# Nanobody mutations at an interface with a bacterial cytochrome c

## The starting design

The starting design was a 122-residue nanobody that rested against helices and adjoining loops of a bacterial cytochrome c, using its CDRs and part of its framework. All structures and outcomes described here were predicted computationally, and none was tested experimentally.

Target sequence: MKITTSFSIATLATLLITHFLFAQATDIKEIMTKANKAGGLFPQIQKGLKAPAPNWANLKNDSDELVSLATMLGKSKPPKGDAASWATMSKGYLDEATALKTAIAAMNKAGADAAIGKLATSCTGCHKAHKN

Starting nanobody: QVQLVESGGGLVQAGGSLRLSCAASGRTDSIKTTGWFRQAPGKERDIVAAISRDGSTKYYADSVKGRFTISRDNAKNTVYLQMNSLKPEDTAVYYCNALLYDRGTRRWSESWGQGTQVTVSS

The predicted pose of the binder on its target:
Amino acid sequence: MKITTSFSIATLATLLITHFLFAQATDIKEIMTKANKAGGLFPQIQKGLKAPAPNWANLKNDSDELVSLATMLGKSKPPKGDAASWATMSKGYLDEATALKTAIAAMNKAGADAAIGKLATSCTGCHKAHKN
Amino acid sequence: QVQLVESGGGLVQAGGSLRLSCAASGRTDSIKTTGWFRQAPGKERDIVAAISRDGSTKYYADSVKGRFTISRDNAKNTVYLQMNSLKPEDTAVYYCNALLYDRGTRRWSESWGQGTQVTVSS
Repeated sequence: MKITTSFSIATLATLLITHFLFAQATDIKEIMTKANKAGGLFPQIQKGLKAPAPNWANLKNDSDELVSLATMLGKSKPPKGDAASWATMSKGYLDEATALKTAIAAMNKAGADAAIGKLATSCTGCHKAHKN
Repeated sequence: QVQLVESGGGLVQAGGSLRLSCAASGRTDSIKTTGWFRQAPGKERDIVAAISRDGSTKYYADSVKGRFTISRDNAKNTVYLQMNSLKPEDTAVYYCNALLYDRGTRRWSESWGQGTQVTVSS
């Protein structure tokens, strides 16, 4: 979209600053909705990797966006739990999302399956430590 | 747009060899990864091998490791699949796929060739 492209840096910086100052729980909830709820990026990538003929371009677009969301997650403050635990868990999530993106770029199905599996198992621990 | 044309398929006896070619034309600078896929009748299309644009990263399915080699010739915009020690189970239509990146839209897309038949007789 032309408006989104024309204002990407300035608009994104303004939104990030505003959200950082006042709405961190809201920012995390929006990130989790885009990434993890039904129809979100994570289940779309899971479904796409299991498809008989994976669409690698769709997988790449989705995994690029997942890495972007994982990056924003790490810059947010959690609703509860200590900052060191959050830094560790969000870094781990970003690392595995990045591994997924890299495997998809190489059409490495086995690597992508491994990365998506590690992402799937990380959810419970992070929620126990940091979700209200 | 990128067009892909496969060639080099045919009939070969088990234990034999074939070399497939995937020639790219059009906006070939947009290609980031080229992959070979195959589909036997009644089966799903499966990845066989893939190679990055600069040749530095290669992937092989377990079923072909040690027998197939993917390579590229950037001067000809062509990716090759050298298939050695062929088995009847390798019988399939082989497709070339290119993973493309458009810097203007920041979107990935893919292009497929029409396929080339490989038949390995017992």

Residues are numbered sequentially along each chain, not by an antibody scheme. Target M107 was surrounded by nanobody T33, F37, I47, A50 and N97. CDR3 covered a neighbouring patch, with nanobody W108 against target A57, K60 and N61, and nanobody E110 against target N55 and A57.

## K to E at position 32

Changing K to E at position 32 in CDR1 improved predicted binding, and this variant became the current lead. Neither side chain made lasting contact with the target. The charge reversal may have acted at a distance, but the contacts did not explain the gain.

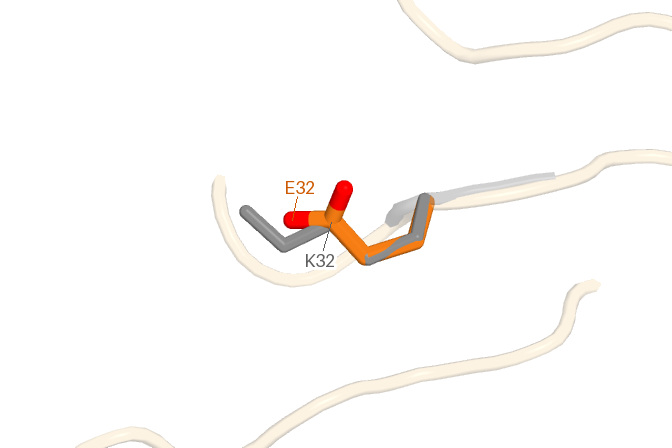
K to E at position 32, with the old side chain gray and the new one orange; target residues, blue in the close-ups, are too distant to appear here. The close-ups each come from a single predicted structure, whose polar contacts are dashed; only those that persist from model to model count as bonds in the text.

## L to F at position 99

The variant with L to F at position 99 in CDR3 ranked far worse and was dropped. Leucine had lain against target W56 and A57, whereas the variant could not be placed reliably on the target. Both residues are hydrophobic, so the larger, rigid ring was probably a poor fit.

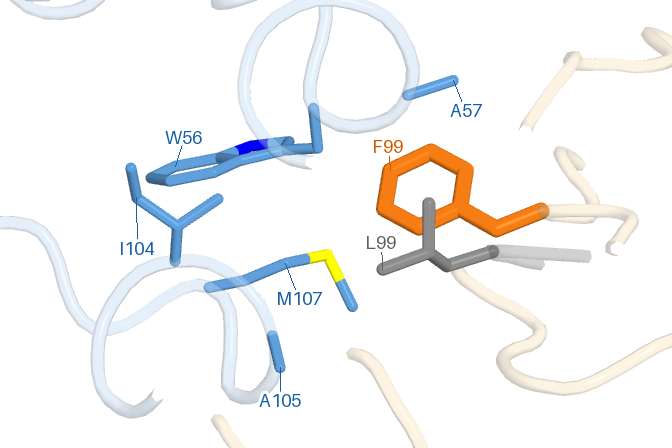
L to F at position 99, with target W56, A57, I104, A105 and M107.

## G to R at position 35

With G to R at position 35 in CDR1, the modelled interaction became much weaker, so glycine stayed. It had only grazed target M107, and no dependable complex emerged with arginine. A long, charged side chain probably could not be accommodated beside the methionine.

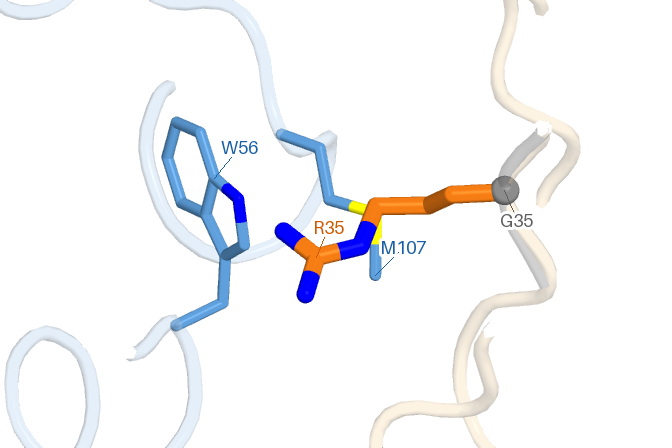
G to R at position 35, overlaid on the earlier pose, with target W56 and M107.

## W to S at position 108

Mutating W to S at position 108 in CDR3 was expected to give a far weaker binder, and the current lead was kept. Tryptophan had covered target A57, K60 and N61, with a backbone hydrogen bond to N61 and a further hydrogen bond to target D64. The variant had no well-defined binding position, plausibly because serine offers little of that surface or reach.

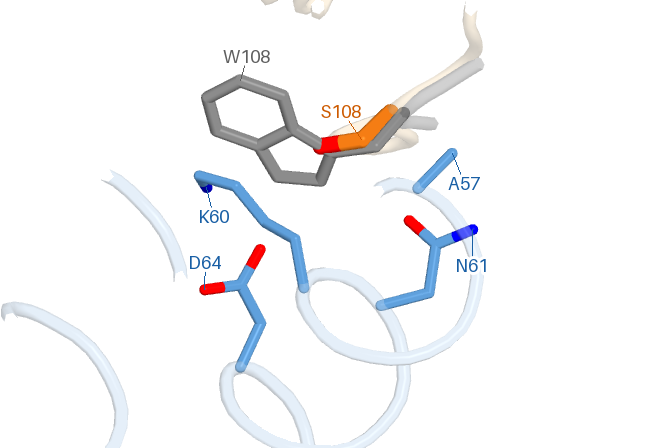
W to S at position 108, with target A57, K60, N61 and D64.

## G to P at position 35

The G to P mutation at position 35 ranked far worse and was discarded. Glycine's light touch on target M107 gave way to an uncertain placement of the whole nanobody. Proline adds bulk and removes a backbone hydrogen-bond donor, either of which could have disturbed this site.

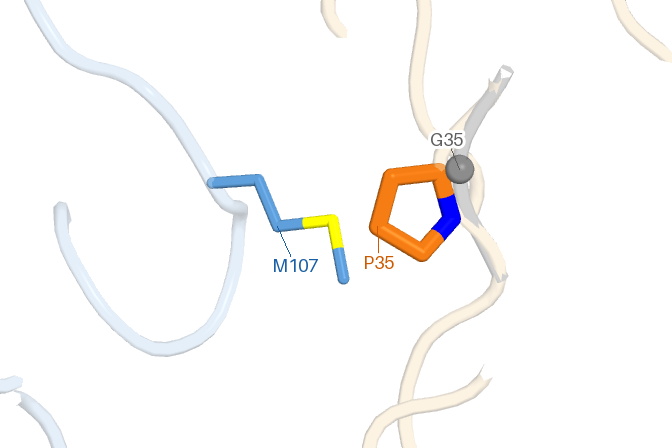
G to P at position 35, overlaid on the earlier pose, with target M107.

## T to K at position 33

A variant carrying T to K at position 33 in CDR1 was predicted to bind much worse and was not kept. Threonine had hydrogen-bonded to the backbone of target A105 while leaning on target M107. Lysine yielded no convincing complex, suggesting that its long, charged chain could not replace a short side chain offering both a hydroxyl and a methyl group.

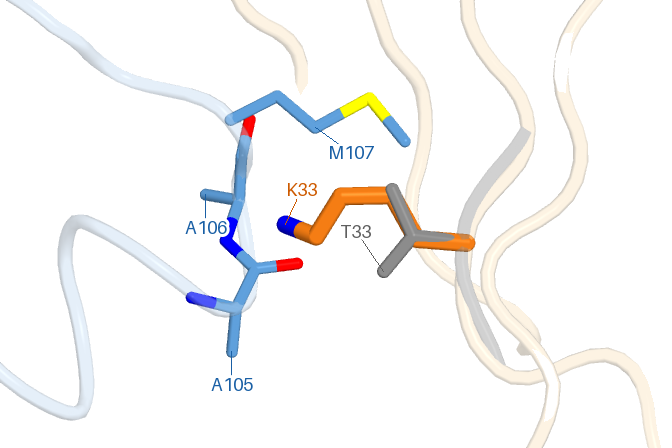
T to K at position 33, overlaid on the earlier pose, with target A105, A106 and M107.

## A to Y at position 50

The modelled interaction weakened sharply with A to Y at position 50 in CDR2, and alanine was retained. Its methyl group had sat against target M107, while the variant lacked a reliable binding orientation. The aromatic ring probably took up space that the methionine needed.

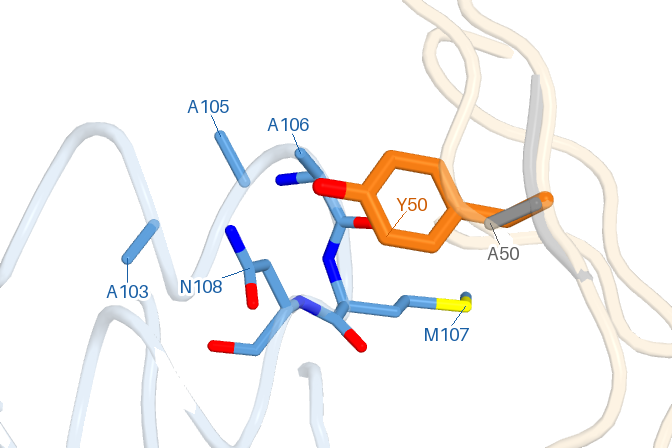
A to Y at position 50, overlaid on the earlier pose, with target A103, A105, A106, M107 and N108.

## W to I at position 108

Changing W to I at position 108 made predicted binding far worse, leaving the current lead in place. Tryptophan had engaged target A57, K60, N61 and D64, but the variant's placement was too uncertain to assign contacts. Hydrophobicity alone appeared insufficient, since isoleucine lacks both the broad ring and its hydrogen-bond donor.

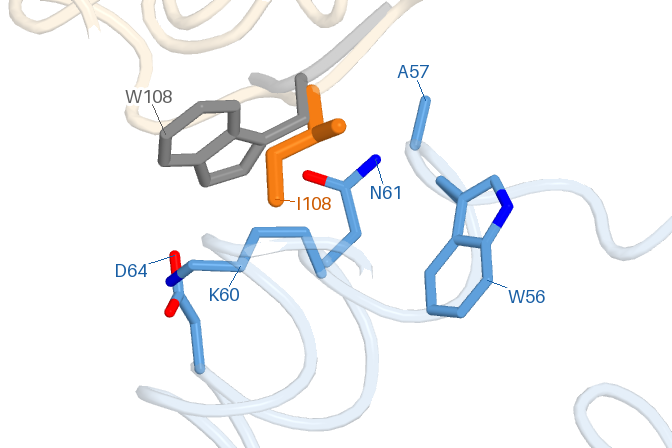
W to I at position 108, overlaid on the earlier pose, with target W56, A57, K60, N61 and D64.

## G to T at position 35

The variant with G to T at position 35 was expected to be a much weaker binder and was set aside. No trustworthy arrangement on the target was found. Where glycine had just reached target M107, even a modest branched side chain seemed to be too large.

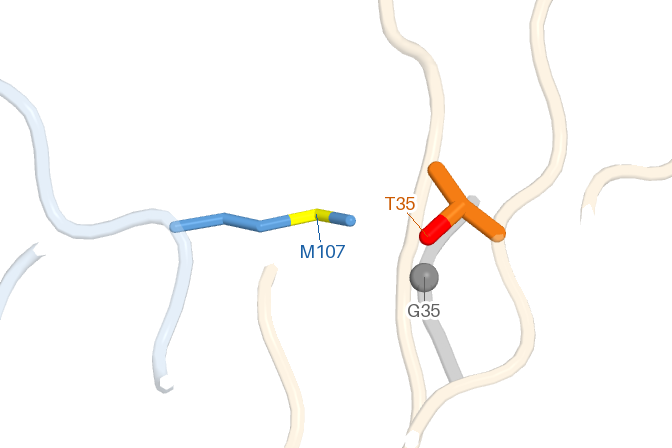
G to T at position 35, with target M107.

## E to Q at position 110

With E to Q at position 110 in CDR3, the modelled interaction grew stronger, and Q110 joined E32 in the current lead. Like glutamate, glutamine rested on target N55 and A57 and hydrogen-bonded to the backbone of target W56. Elsewhere, nanobody N97 regained its starting contact with target M107. A neutral amide may have kept the hydrogen bond at a lower cost of shedding water than a charged carboxylate.

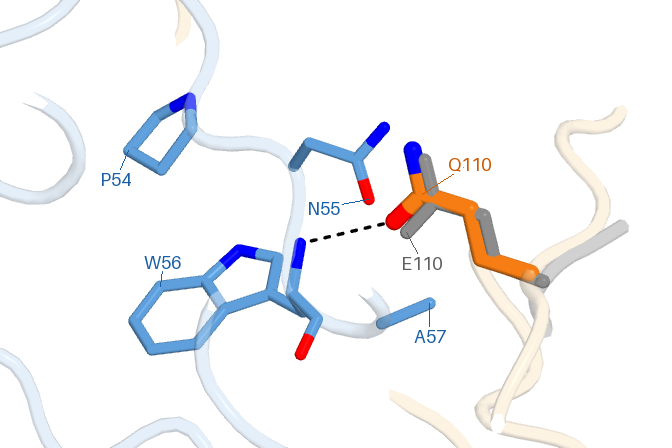
E to Q at position 110, with target P54, N55, W56 and A57.

## L to F at position 100

The L to F mutation at position 100 in CDR3 ranked better and was carried forward with E32 and Q110. Neither residue touched the target consistently, and nanobody L99 lost its contact with target W56. These contacts did not account for the gain, although an effect on the shape of CDR3 was possible.

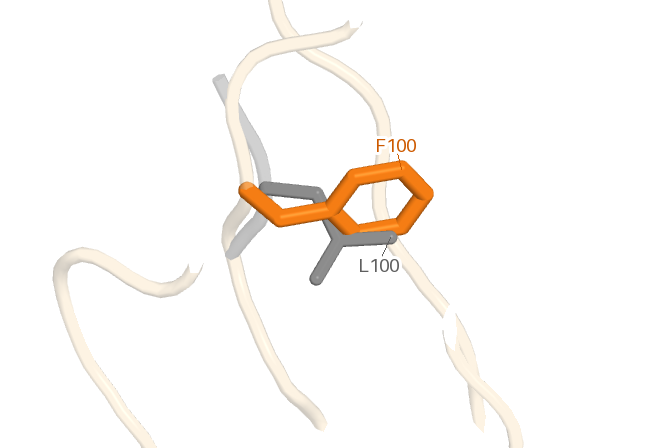
L to F at position 100, with no target residue near enough to show.

## G to S at position 35

Predicted binding was far worse after G to S at position 35, and the current lead was unchanged. Serine pressed against target M107, which glycine had only brushed, and nanobody I47 also came into contact with it. However, nanobody T33 and A50 both lost their hold on M107, and T33 no longer rested on target A106. Even this small addition apparently displaced the methionine from its previous partners.

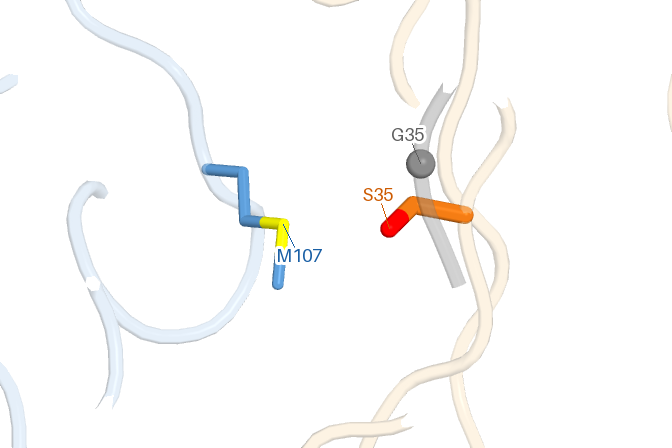
G to S at position 35, with target M107.

## Y to R at position 59

The variant with Y to R at position 59 in CDR2 ranked about level with the current lead and was not adopted. Arginine lay against target N108 as tyrosine had, and nanobody I47 gained contact with target M107. Either long side chain seemed able to supply the packing at this site.

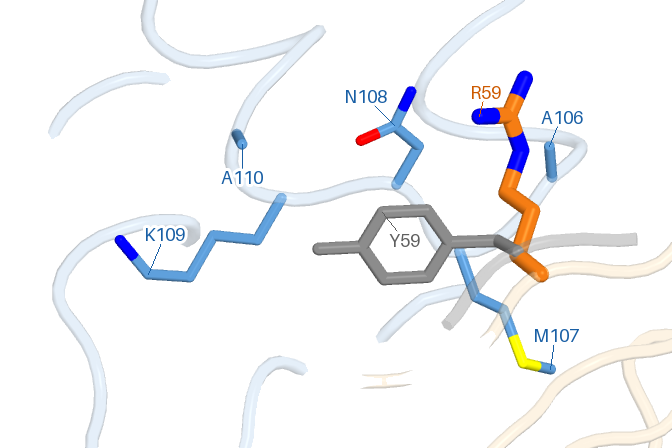
Y to R at position 59, with target A106, M107, N108, K109 and A110.

## N to I at position 97

Mutating N to I at position 97 in CDR3 left predicted binding essentially unchanged, so asparagine stayed. Both side chains touched target M107. Nanobody Q110 gained a hydrogen bond to the backbone of target A57, while nanobody T33 lost contact with target A106, changes that may have offset each other.

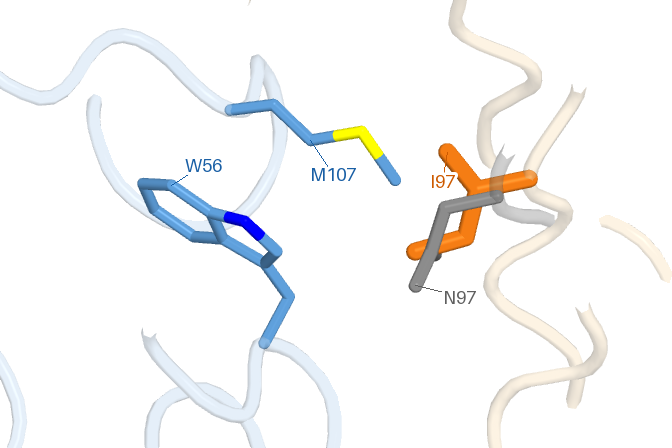
N to I at position 97, with target W56 and M107.

## S to N at position 109

The modelled interaction was about as strong with S to N at position 109 in CDR3, and the mutation was not kept. Both polar residues merely skimmed target A57, consistent with a side chain that contributed little to the interface.

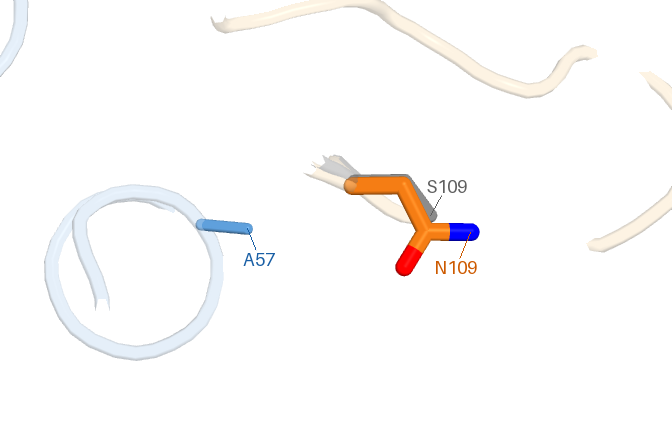
S to N at position 109, with target A57.

## A to K at position 50

A variant bearing A to K at position 50 was predicted to bind far worse and was dropped. Alanine had contacted target M107, but lysine left the nanobody without a clear position on the target. Together with the tyrosine variant, this pointed to limited space, with charge a possible added penalty.

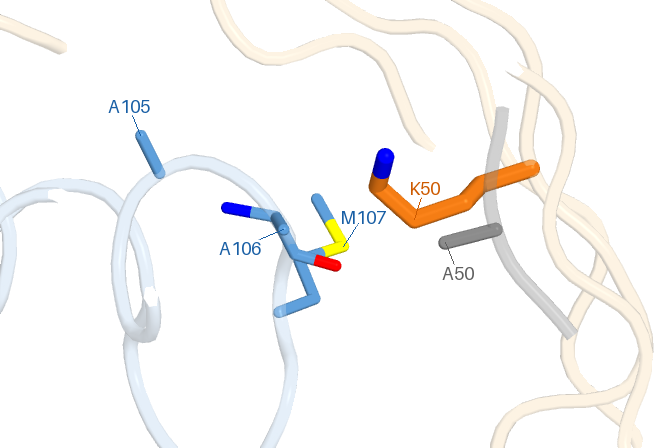
A to K at position 50, with target A105, A106 and M107.

## Q to R at position 110

The Q to R mutation at position 110 was expected to produce a much weaker binder, and glutamine was retained. Arginine still lay on target N55 and A57 but lost the hydrogen bond to the backbone of target W56. Nanobody W108 also parted from target A57, and nanobody T33 from target A106. The longer, positive side chain probably missed the bonding geometry that glutamate and glutamine shared.

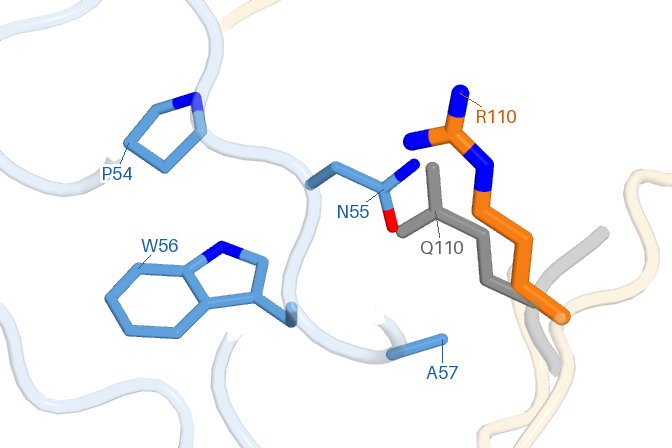
Q to R at position 110, with target P54, N55, W56 and A57.

## R to N at position 107

With R to N at position 107 in CDR3, the variant ranked worse, and the current lead stood. Both residues contacted target N61, so the contacts gave no clear explanation. Arginine's reach or charge may have mattered.

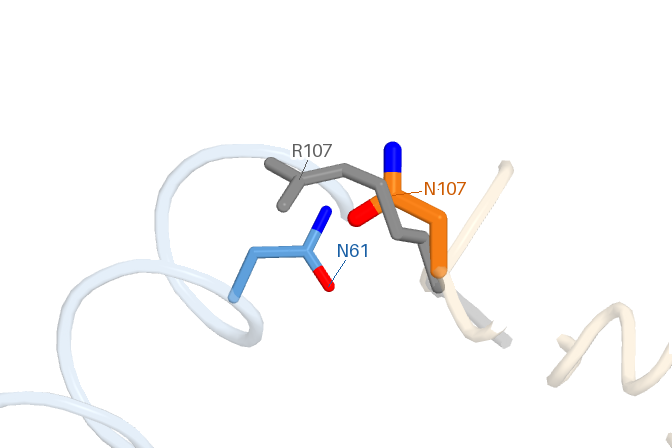
R to N at position 107, with target N61.

## The resulting design

The best design combined K to E at position 32, L to F at position 100 and E to Q at position 110. It ranked far better than the starting design, and its interface was predicted with moderate confidence.

Final nanobody: QVQLVESGGGLVQAGGSLRLSCAASGRTDSIETTGWFRQAPGKERDIVAAISRDGSTKYYADSVKGRFTISRDNAKNTVYLQMNSLKPEDTAVYYCNALFYDRGTRRWSQSWGQGTQVTVSS

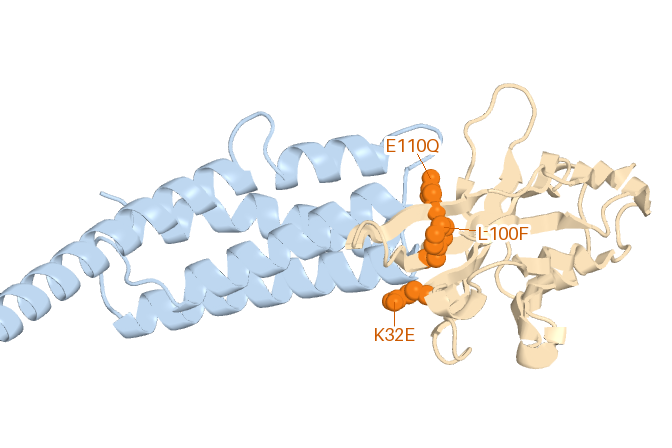
The final complex, with the target pale blue, the nanobody pale orange and the side chains that differ from the start as orange spheres.

## What the predictions favored

The predictions favored a close fit around target M107, lined by nanobody T33, F37, A50 and N97. This site preferred glycine at nanobody position 35, a small alanine at 50 and a short, hydrogen-bonding threonine at 33. On the neighbouring patch, the preferred nanobody residues were tryptophan at 108 for broad packing and hydrogen bonding, leucine at 99, arginine at 107, and a neutral glutamine at 110 bonded to the backbone of target W56.

Nanobody E32 and F100 improved predicted binding without steady target contact, while positions 59, 97 and 109 each tolerated the one alternative tried. The predictions argued against adding bulk at positions 33, 35, 50 or 99, replacing the tryptophan at 108 with a smaller residue, or placing arginine at 110.